The target is ATP synthase subunit delta from Floccifex, possibly just one domain of it.

Target sequence: MVVSFKPYSLALYELAKDKDQVPYYMEQLKKLSDIWKENEDFLKALRHPKITRREKKEWISQLFESELDPLLYRYLLVMVEHDQIGYIPEIYEAFIEVYKEDQNIESVLIESACPLSEDQIRQIKTVIEKKLKKNIEVRTNVVPELIAGVRVRTKDFVLDNSMLSRISNLKEKLENAY

Starting binder: MPRRRRRKRRRRRALRRARREARERAREVLELLDSGDDGEEAREAVREALEELVEAMKQVIRYLRELSR

Computed backbone of the complex, before any changes:
């Protein structure tokens, strides 16, 4: 088993980029990933050691040769040859990471005690984009335990202006005053 | 009910049925492969079960494509 899927994802990404079709191949790879994930018993069969690479290629041809973009179809055949056909979902996730690195996009999780409005999300996004000097992909999650305010998680750090954090800091200051 | 919404509901039901069929065919393949029987009849049974699994997966892929329209 290959420990890193990044080389396989980068290969497809560079081919898609050469064709100026990265969004198209990203969407197609996502559809394949969803098919794999939703059909786990099919994946177990496809990974089974008693099925040869030749047999796996035959099944992939029957399923996809007429249904899939020719580049992606040939890519799947290469994945069979490298024993990676069972790991399309992992390859998709690595493809997304390659894409974000190439586009200078940072994924940011905004946690809040209550649901945020679209305007609030937009304002927070603008502030974070200016601080990081990067494009931001925003995800949100409601975490009532924060009590009030927001906590912003990035890859490298956390910005926490929640009531939970402020109460914890006050408690610490009171305990340390002696 | 708008005609477009009714067609999407029927396609989603068909997709759910196709997924159930594919799961059953896959379990049959796995059962045969895991039996340990390597005889000629067992290999033929695996081949036939795999062909049925492929046909079931074709239907799953077909309905997924139709829903993306």
């Amino acid at each position: 088993m290959v420990v890193s899927f990044k080389p396989y994802s980068l290969a497809l990404y560079e081919l898609a980029k050469d064709k100026d079709q990265v969004p198209y191949y990203m969407e197609q790879l996502k559809k394949l990933s969803d098919i794999w994930k939703e059909n786990e018993d099919f994946l177990k069969a496809l990974r089974h050691p008693k099925i040869t690479r030749r047999e796996k290629k035959e099944w992939i041809s029957q399923l996809f040769e007429s249904e899939l973009d020719p580049l992606l179809y040939r890519y799947l055949l290469v994945m069979v040859e490298h024993d990676q056909i069972g790991y399309i979902p992992e390859i998709y996730e690595a493809f997304i990471e390659v894409y974000k690195e190439d586009q200078n996009i940072e994924s940011v999780l905004i946690e809040s005690a209550c649901p945020l409005s679209e305007d609030q999300i937009r304002q927070i996004k603008t502030v974070i984009e200016k601080k990081l000097k990067k494009n931001i992909e925003v995800r949100t999650n409601v975490v009532p335990e924060l009590i009030a305010g927001v906590r912003v998680r990035t890859k490298d750090f956390v910005l926490d202006n929640s009531m939970l954090s402020r109460i914890s800091n006050l408690k610490e200051k009171l305990e340390n005053a002696y | 009910m708008p005609r477009r919404r009714r067609r999407k509901r029927r396609r989603r039901r068909a997709l759910r049925r196709a997924r159930r069929e594919a799961r059953e065919r896959a379990r049959e393949v796995l059962e045969l492969l895991d039996s340990g029987d390597d005889g000629e009849e067992a290999r033929e049974a695996v081949r036939e079960a795999l062909e049925e699994l492929v046909e079931a997966m074709k239907q799953v892929i077909r309905y997924l494509r139709e829903l993306s329209r």

Every structure and binding outcome here is a computed prediction, and none has been measured.

## Step 1: A26V

A26V puts a branched side chain in the binder's first helix. The model cannot place the starting design on the target with confidence, so the alanine has no known partners.

The mutant is less likely to bind, by the model, and the start remains our reference, the best design so far. The valine version has no reliable pose either, leaving no contacts to explain the drop.

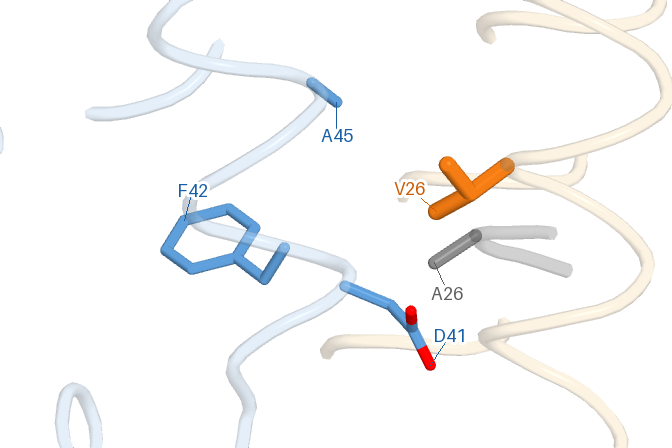
A26V near target D41, F42 and A45, with the old side chain gray, the new one orange and target residues blue. Dashes in these pictures mark polar contacts in a single prediction; the text counts only contacts that most of the models share.

## Step 2: V54I

In the second helix, V54I adds one carbon to a valine whose partners are likewise unknown.

The model finds this design more likely to bind, and it becomes the reference. A confident pose emerges, with I54 against the target's W59, Q62 and L63. The longer side chain probably fills this largely hydrophobic patch better.

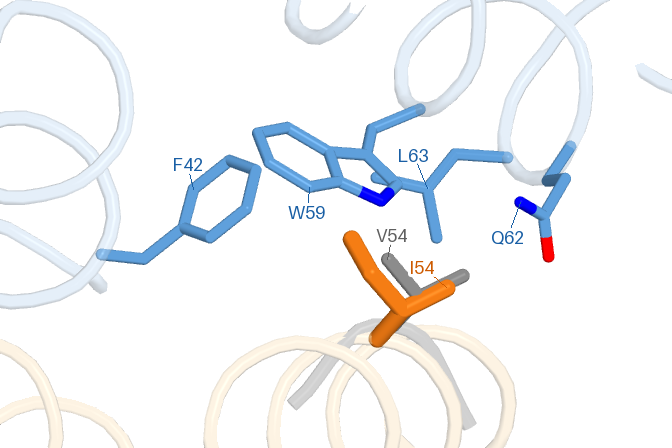
V54I with target F42, W59, Q62 and L63.

## Step 3: L30H

Binder L30, in the first helix, rests on the target's D41, K44 and A45. L30H replaces it with a polar ring.

Binding becomes less likely by the model, so leucine stays. The pose turns uncertain again, which suggests that the interface at this stage relies on leucine's packing.

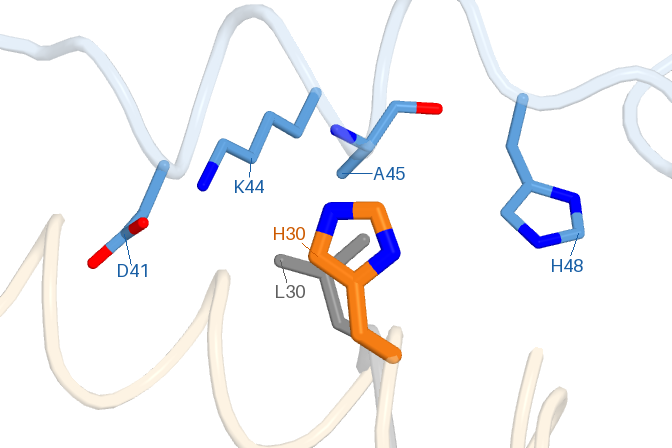
L30H laid onto the reference's pose, with target D41, K44, A45 and H48.

## Step 4: L50K

L50K brings a positive charge to the second helix, where the leucine touches target I51 and W59.

By the model, the result is far more likely to bind, and it takes over as the reference. The lysine still lies against W59 and adds a salt bridge to target E55. It seems to suit both neighbors, offering a carbon chain to the ring and a charged tip to the acid.

Elsewhere, binder R19 settles against target E38, and R23 and R27 against D41. Binder L30 leaves D41, and binder D38 loses its salt bridge to the target's own K50.

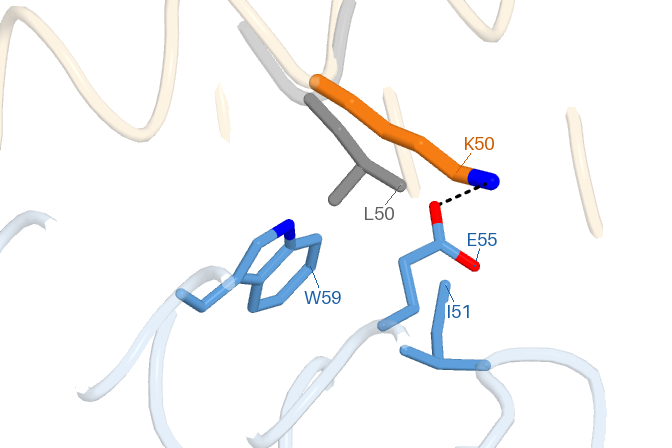
L50K with target I51, E55 and W59.

## Step 5: L53F

Binder L53 sits in the second helix against two target aromatics, F42 and W59. L53F makes it aromatic too.

The mutant is far less likely to bind, by the model, and is dropped. No dependable pose remains. Phenylalanine is also hydrophobic, so the trouble is probably its size or flat shape.

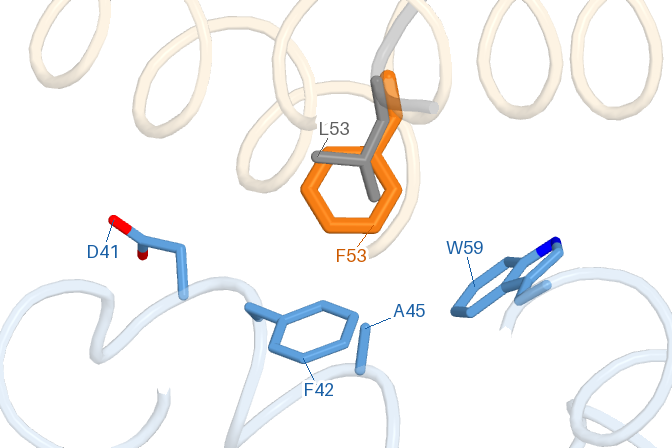
L53F with target D41, F42, A45 and W59.

## Step 6: R23K

R23K trades one positive residue for another in the first helix, where the arginine leans on target D41.

The model rates it about as likely to bind, and the reference stands. Lysine only grazes D41, so close packing here appears to add little.

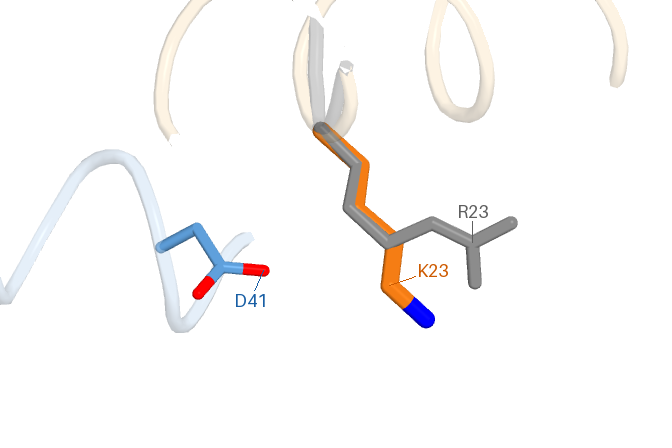
R23K beside target D41.

## Step 7: E51A, I61V and L64H

Three mutations arrive together in the second helix. E51A removes a charge with no steady target partner. I61V shortens a residue touching target L63, F64 and E67, and L64H puts a polar ring where leucine meets target I35.

Together they make the design more likely to bind, by the model, and all three enter the reference. A51 has no steady contact, V61 keeps F64 and E67 but leaves L63, and H64 still rests on I35. Binder R19 loses a salt bridge to target E38, while L30 and I54 come away from target H48 and L63, respectively. These contacts don't explain the gain, and no single mutation can take the credit.

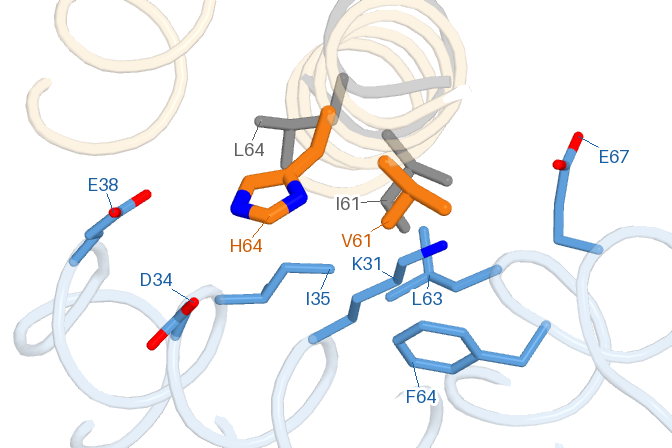
I61V and L64H with target K31, D34, I35, E38, L63, F64 and E67.

## Step 8: A14M, R23K and A26G

In the first helix, A14M enlarges a residue with no steady target contact. R23K and A26G change two that lie against target D41.

The predicted likelihood of binding hardly moves, and none is kept. M14 finds no lasting partner, and K23 and G26 just brush D41. Binder R27 also leaves that aspartate as L30 moves onto it, suggesting that the packing around D41 can rearrange at little cost.

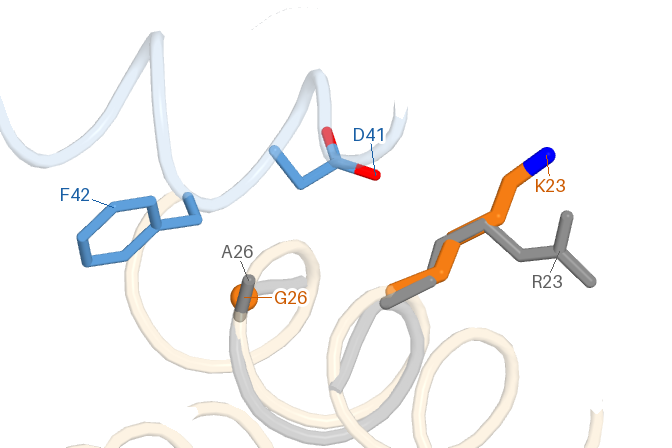
A26G and R23K with target D41 and F42.

## Step 9: L53F

L53F returns on the updated reference, where the leucine still touches target F42 and W59.

The model judges it far less likely to bind, so L53 stays. This time there is a pose to inspect: F53 keeps both aromatic partners and reaches target A45, while binder L30 picks up H48. The added contacts don't account for the loss, though the ring may fit awkwardly where leucine sits comfortably.

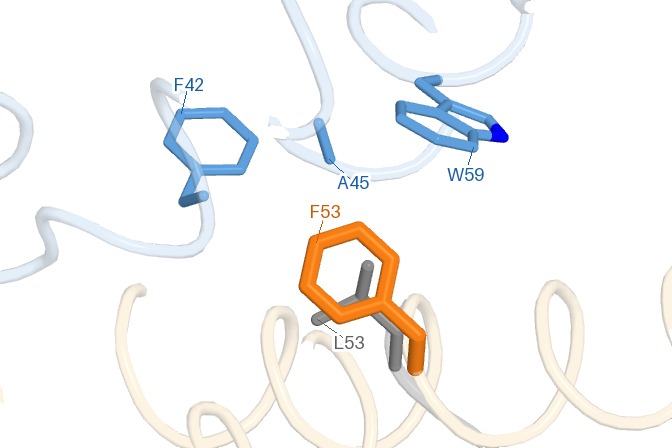
L53F with target F42, A45 and W59.

## Step 10: R25K

R25K alters a first-helix arginine that has no steady contact with the target.

Binding is about equally likely by the model, and the reference is unchanged. K25 has no regular partner either, which fits the flat result. A distant hydrogen bond appears between binder S68 and target K31, without evident benefit.

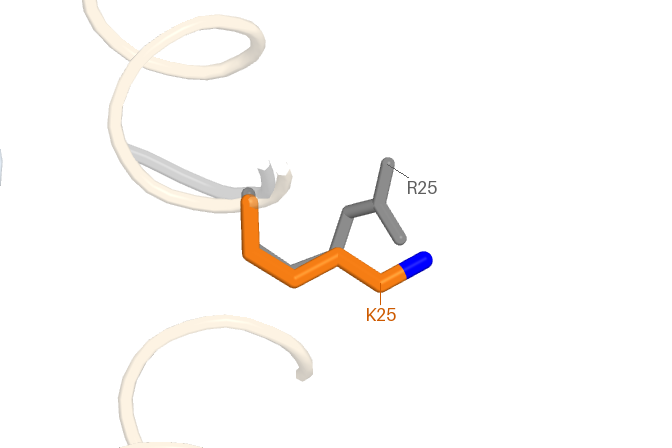
R25K, with no target residue close enough to draw.

## Step 11: L33V

Binder L33, in the first helix, nestles against the target loop carrying H48, K50 and I51, and makes a backbone hydrogen bond to that K50. L33V shortens its side chain.

The model sees no real change in the chance of binding, and leucine is retained. Valine touches only target K50, without the hydrogen bond, and the binder's K50 stops packing on target E55. Meanwhile binder L30 gains target H48 and I54 gains L63, which may offset those losses.

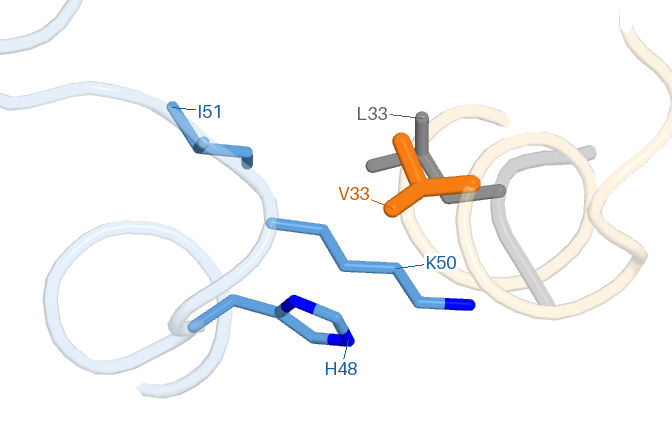
L33V with target H48, K50 and I51.

## Step 12: L30H

L30H is now made on a reference whose L30 touches target K44 and A45.

It is about as likely to bind, by the model, and is not carried forward. Histidine keeps K44 and exchanges A45 for H48. The same mutation hurt in step 3, so perhaps the changes since then, including the salt bridge to target E55, make the pose less dependent on this position.

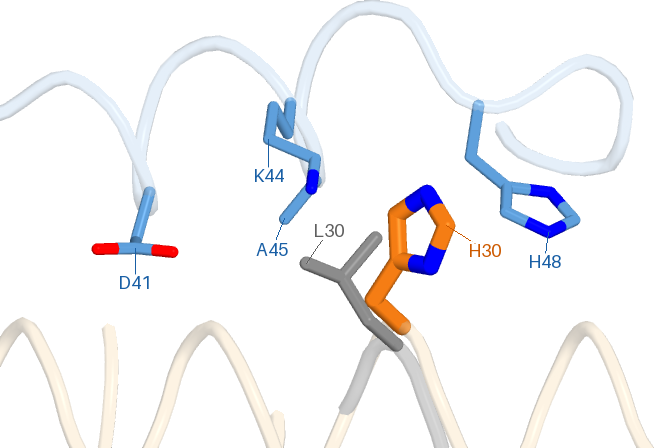
L30H with target D41, K44, A45 and H48.

## Step 13: K50L

K50L restores the original leucine in place of the binder lysine that lies along target W59 and pairs with E55.

This leaves the design far less likely to bind, by the model, and lysine keeps its place. Leucine holds on to W59 but loses E55 entirely. Binder L53 also slips off W59 and R23 off D41, although I54 gains L63. Read with step 4, this points to the salt bridge as an anchor for the wider interface.

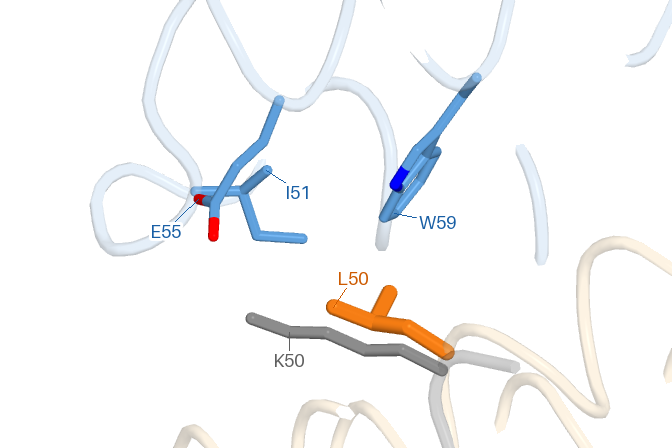
K50L with target I51, E55 and W59.

## Step 14: R23K

R23K is tried alone on the present reference, where the arginine still rests on target D41.

By the model, binding is neither more nor less likely, and R23 remains. As in step 6, lysine makes only a glancing contact with D41, apparently at no cost.

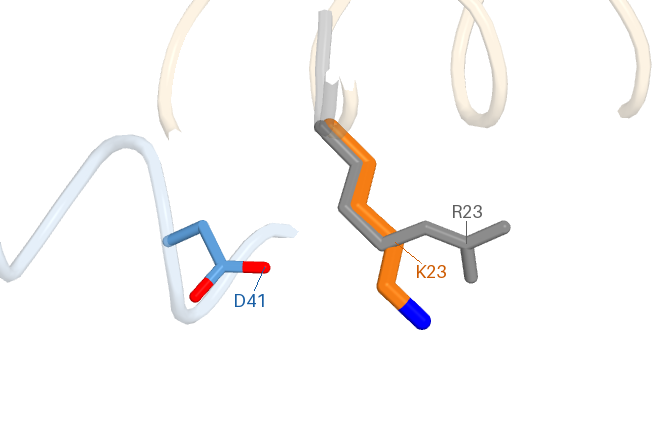
R23K next to target D41.

## Step 15: R23K, L30H and L53F

This step combines R23K, L30H and L53F. In the reference, R23 touches target D41, L30 touches K44 and A45, and L53 touches F42 and W59.

The combination is far less likely to bind, by the model, and is set aside. K23 skims D41, while H30 and F53 keep their predecessors' partners. Binder R27 leaves D41 and binder D34 loses its hydrogen bond to target H48. Binder I54 gains target L63, and H64 forms a hydrogen bond to E38.

L53F is the likely cause: alone on this reference it produced a large drop, while each of the others made little difference.

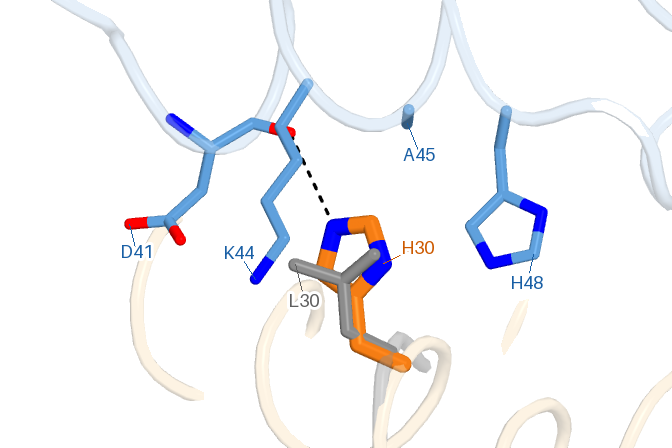
L30H with target D41, K44, A45 and H48.

## Step 16: E40P

E40P places a proline near the start of the second helix, replacing a glutamate with no steady target partner.

The model's verdict on binding stays about level, so the reference holds. P40 has no steady contact either, and proline is generally easier to accommodate in a helix's first turn than in its middle. Hydrogen bonds appear from binder H64 to target E38 and from S68 to K31, with no clear payoff.

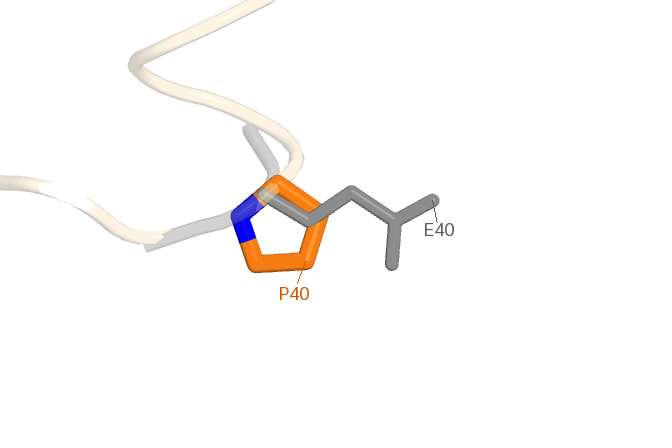
E40P, with no target residue near enough to show.

## Step 17: R65Q

Late in the second helix, R65 forms a salt bridge with target E67. R65Q removes its charge.

The mutant comes out about as likely to bind in the model and is not adopted. Glutamine makes only faint contact with target K31, E67 and L68. Unlike the bridge to E55, this one seems dispensable, perhaps because it lies at the edge of the interface.

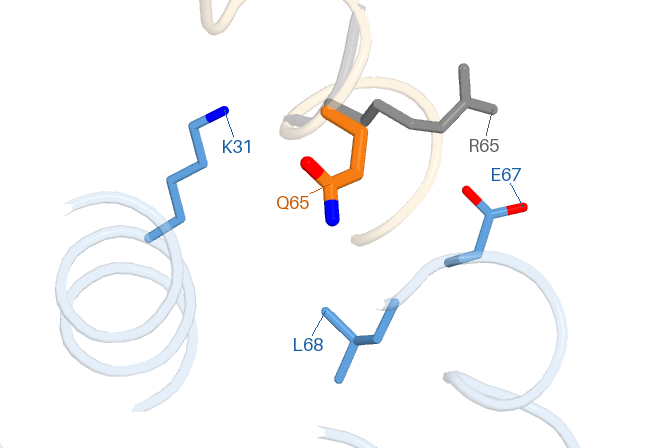
R65Q with target K31, E67 and L68.

## Step 18: R23Q

R23Q puts a neutral amide in place of the arginine lying against target D41.

Once more, the modelled likelihood of binding is essentially unchanged, and arginine stays. Q23 packs against D41 and hydrogen-bonds to it, while binder H64 gains a hydrogen bond to target E38. Position 23 does not appear to need a positive charge.

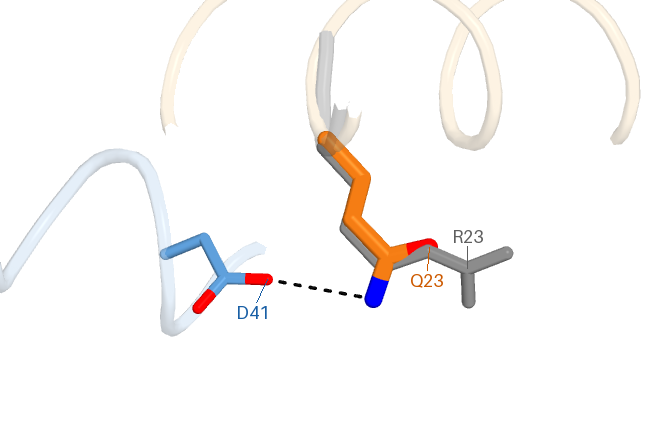
R23Q beside target D41.

## What the target wants

The best design is the reference from step 7, carrying L50K, E51A, V54I, I61V and L64H. By the model, it is far more likely to bind than the start, and its predicted interface is confident.

Final binder: MPRRRRRKRRRRRALRRARREARERAREVLELLDSGDDGEEAREAVREAKAELIEAMKQVVRYHRELSR

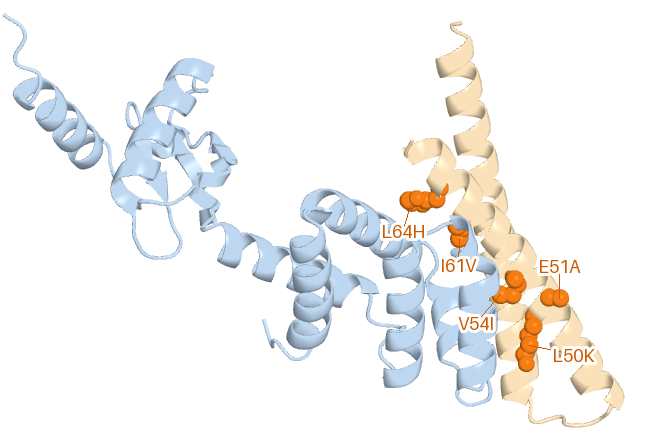
The final complex, with the target pale blue, the binder pale orange and side chains that differ from the start as orange spheres.

The predictions favor a binder whose second helix covers the target's hydrophobic patch at F42, W59 and L63. Three binder positions stand out: lysine at 50 to lie along W59 and pair with E55, leucine at 53 against F42 and W59, and isoleucine at 54 against W59 and Q62. Binder M57 and K58 extend this surface to L63 but were never varied. V61 and H64 continue it to target F64 and I35, though their benefit is known only as a package with A51.

The first helix, running past target D41, K44 and the H48 loop, looks more forgiving. Position 23 accepts arginine, lysine or glutamine, and 33 accepts leucine or valine. Leucine is the safer choice at 30, and alanine at 26, where valine hurt the starting design.

Above all, the predictions argue against phenylalanine at binder position 53 and against giving up the lysine at 50 for leucine. They also give little reason to chase extra hydrogen bonds at the rim, which came and went here without a clear gain.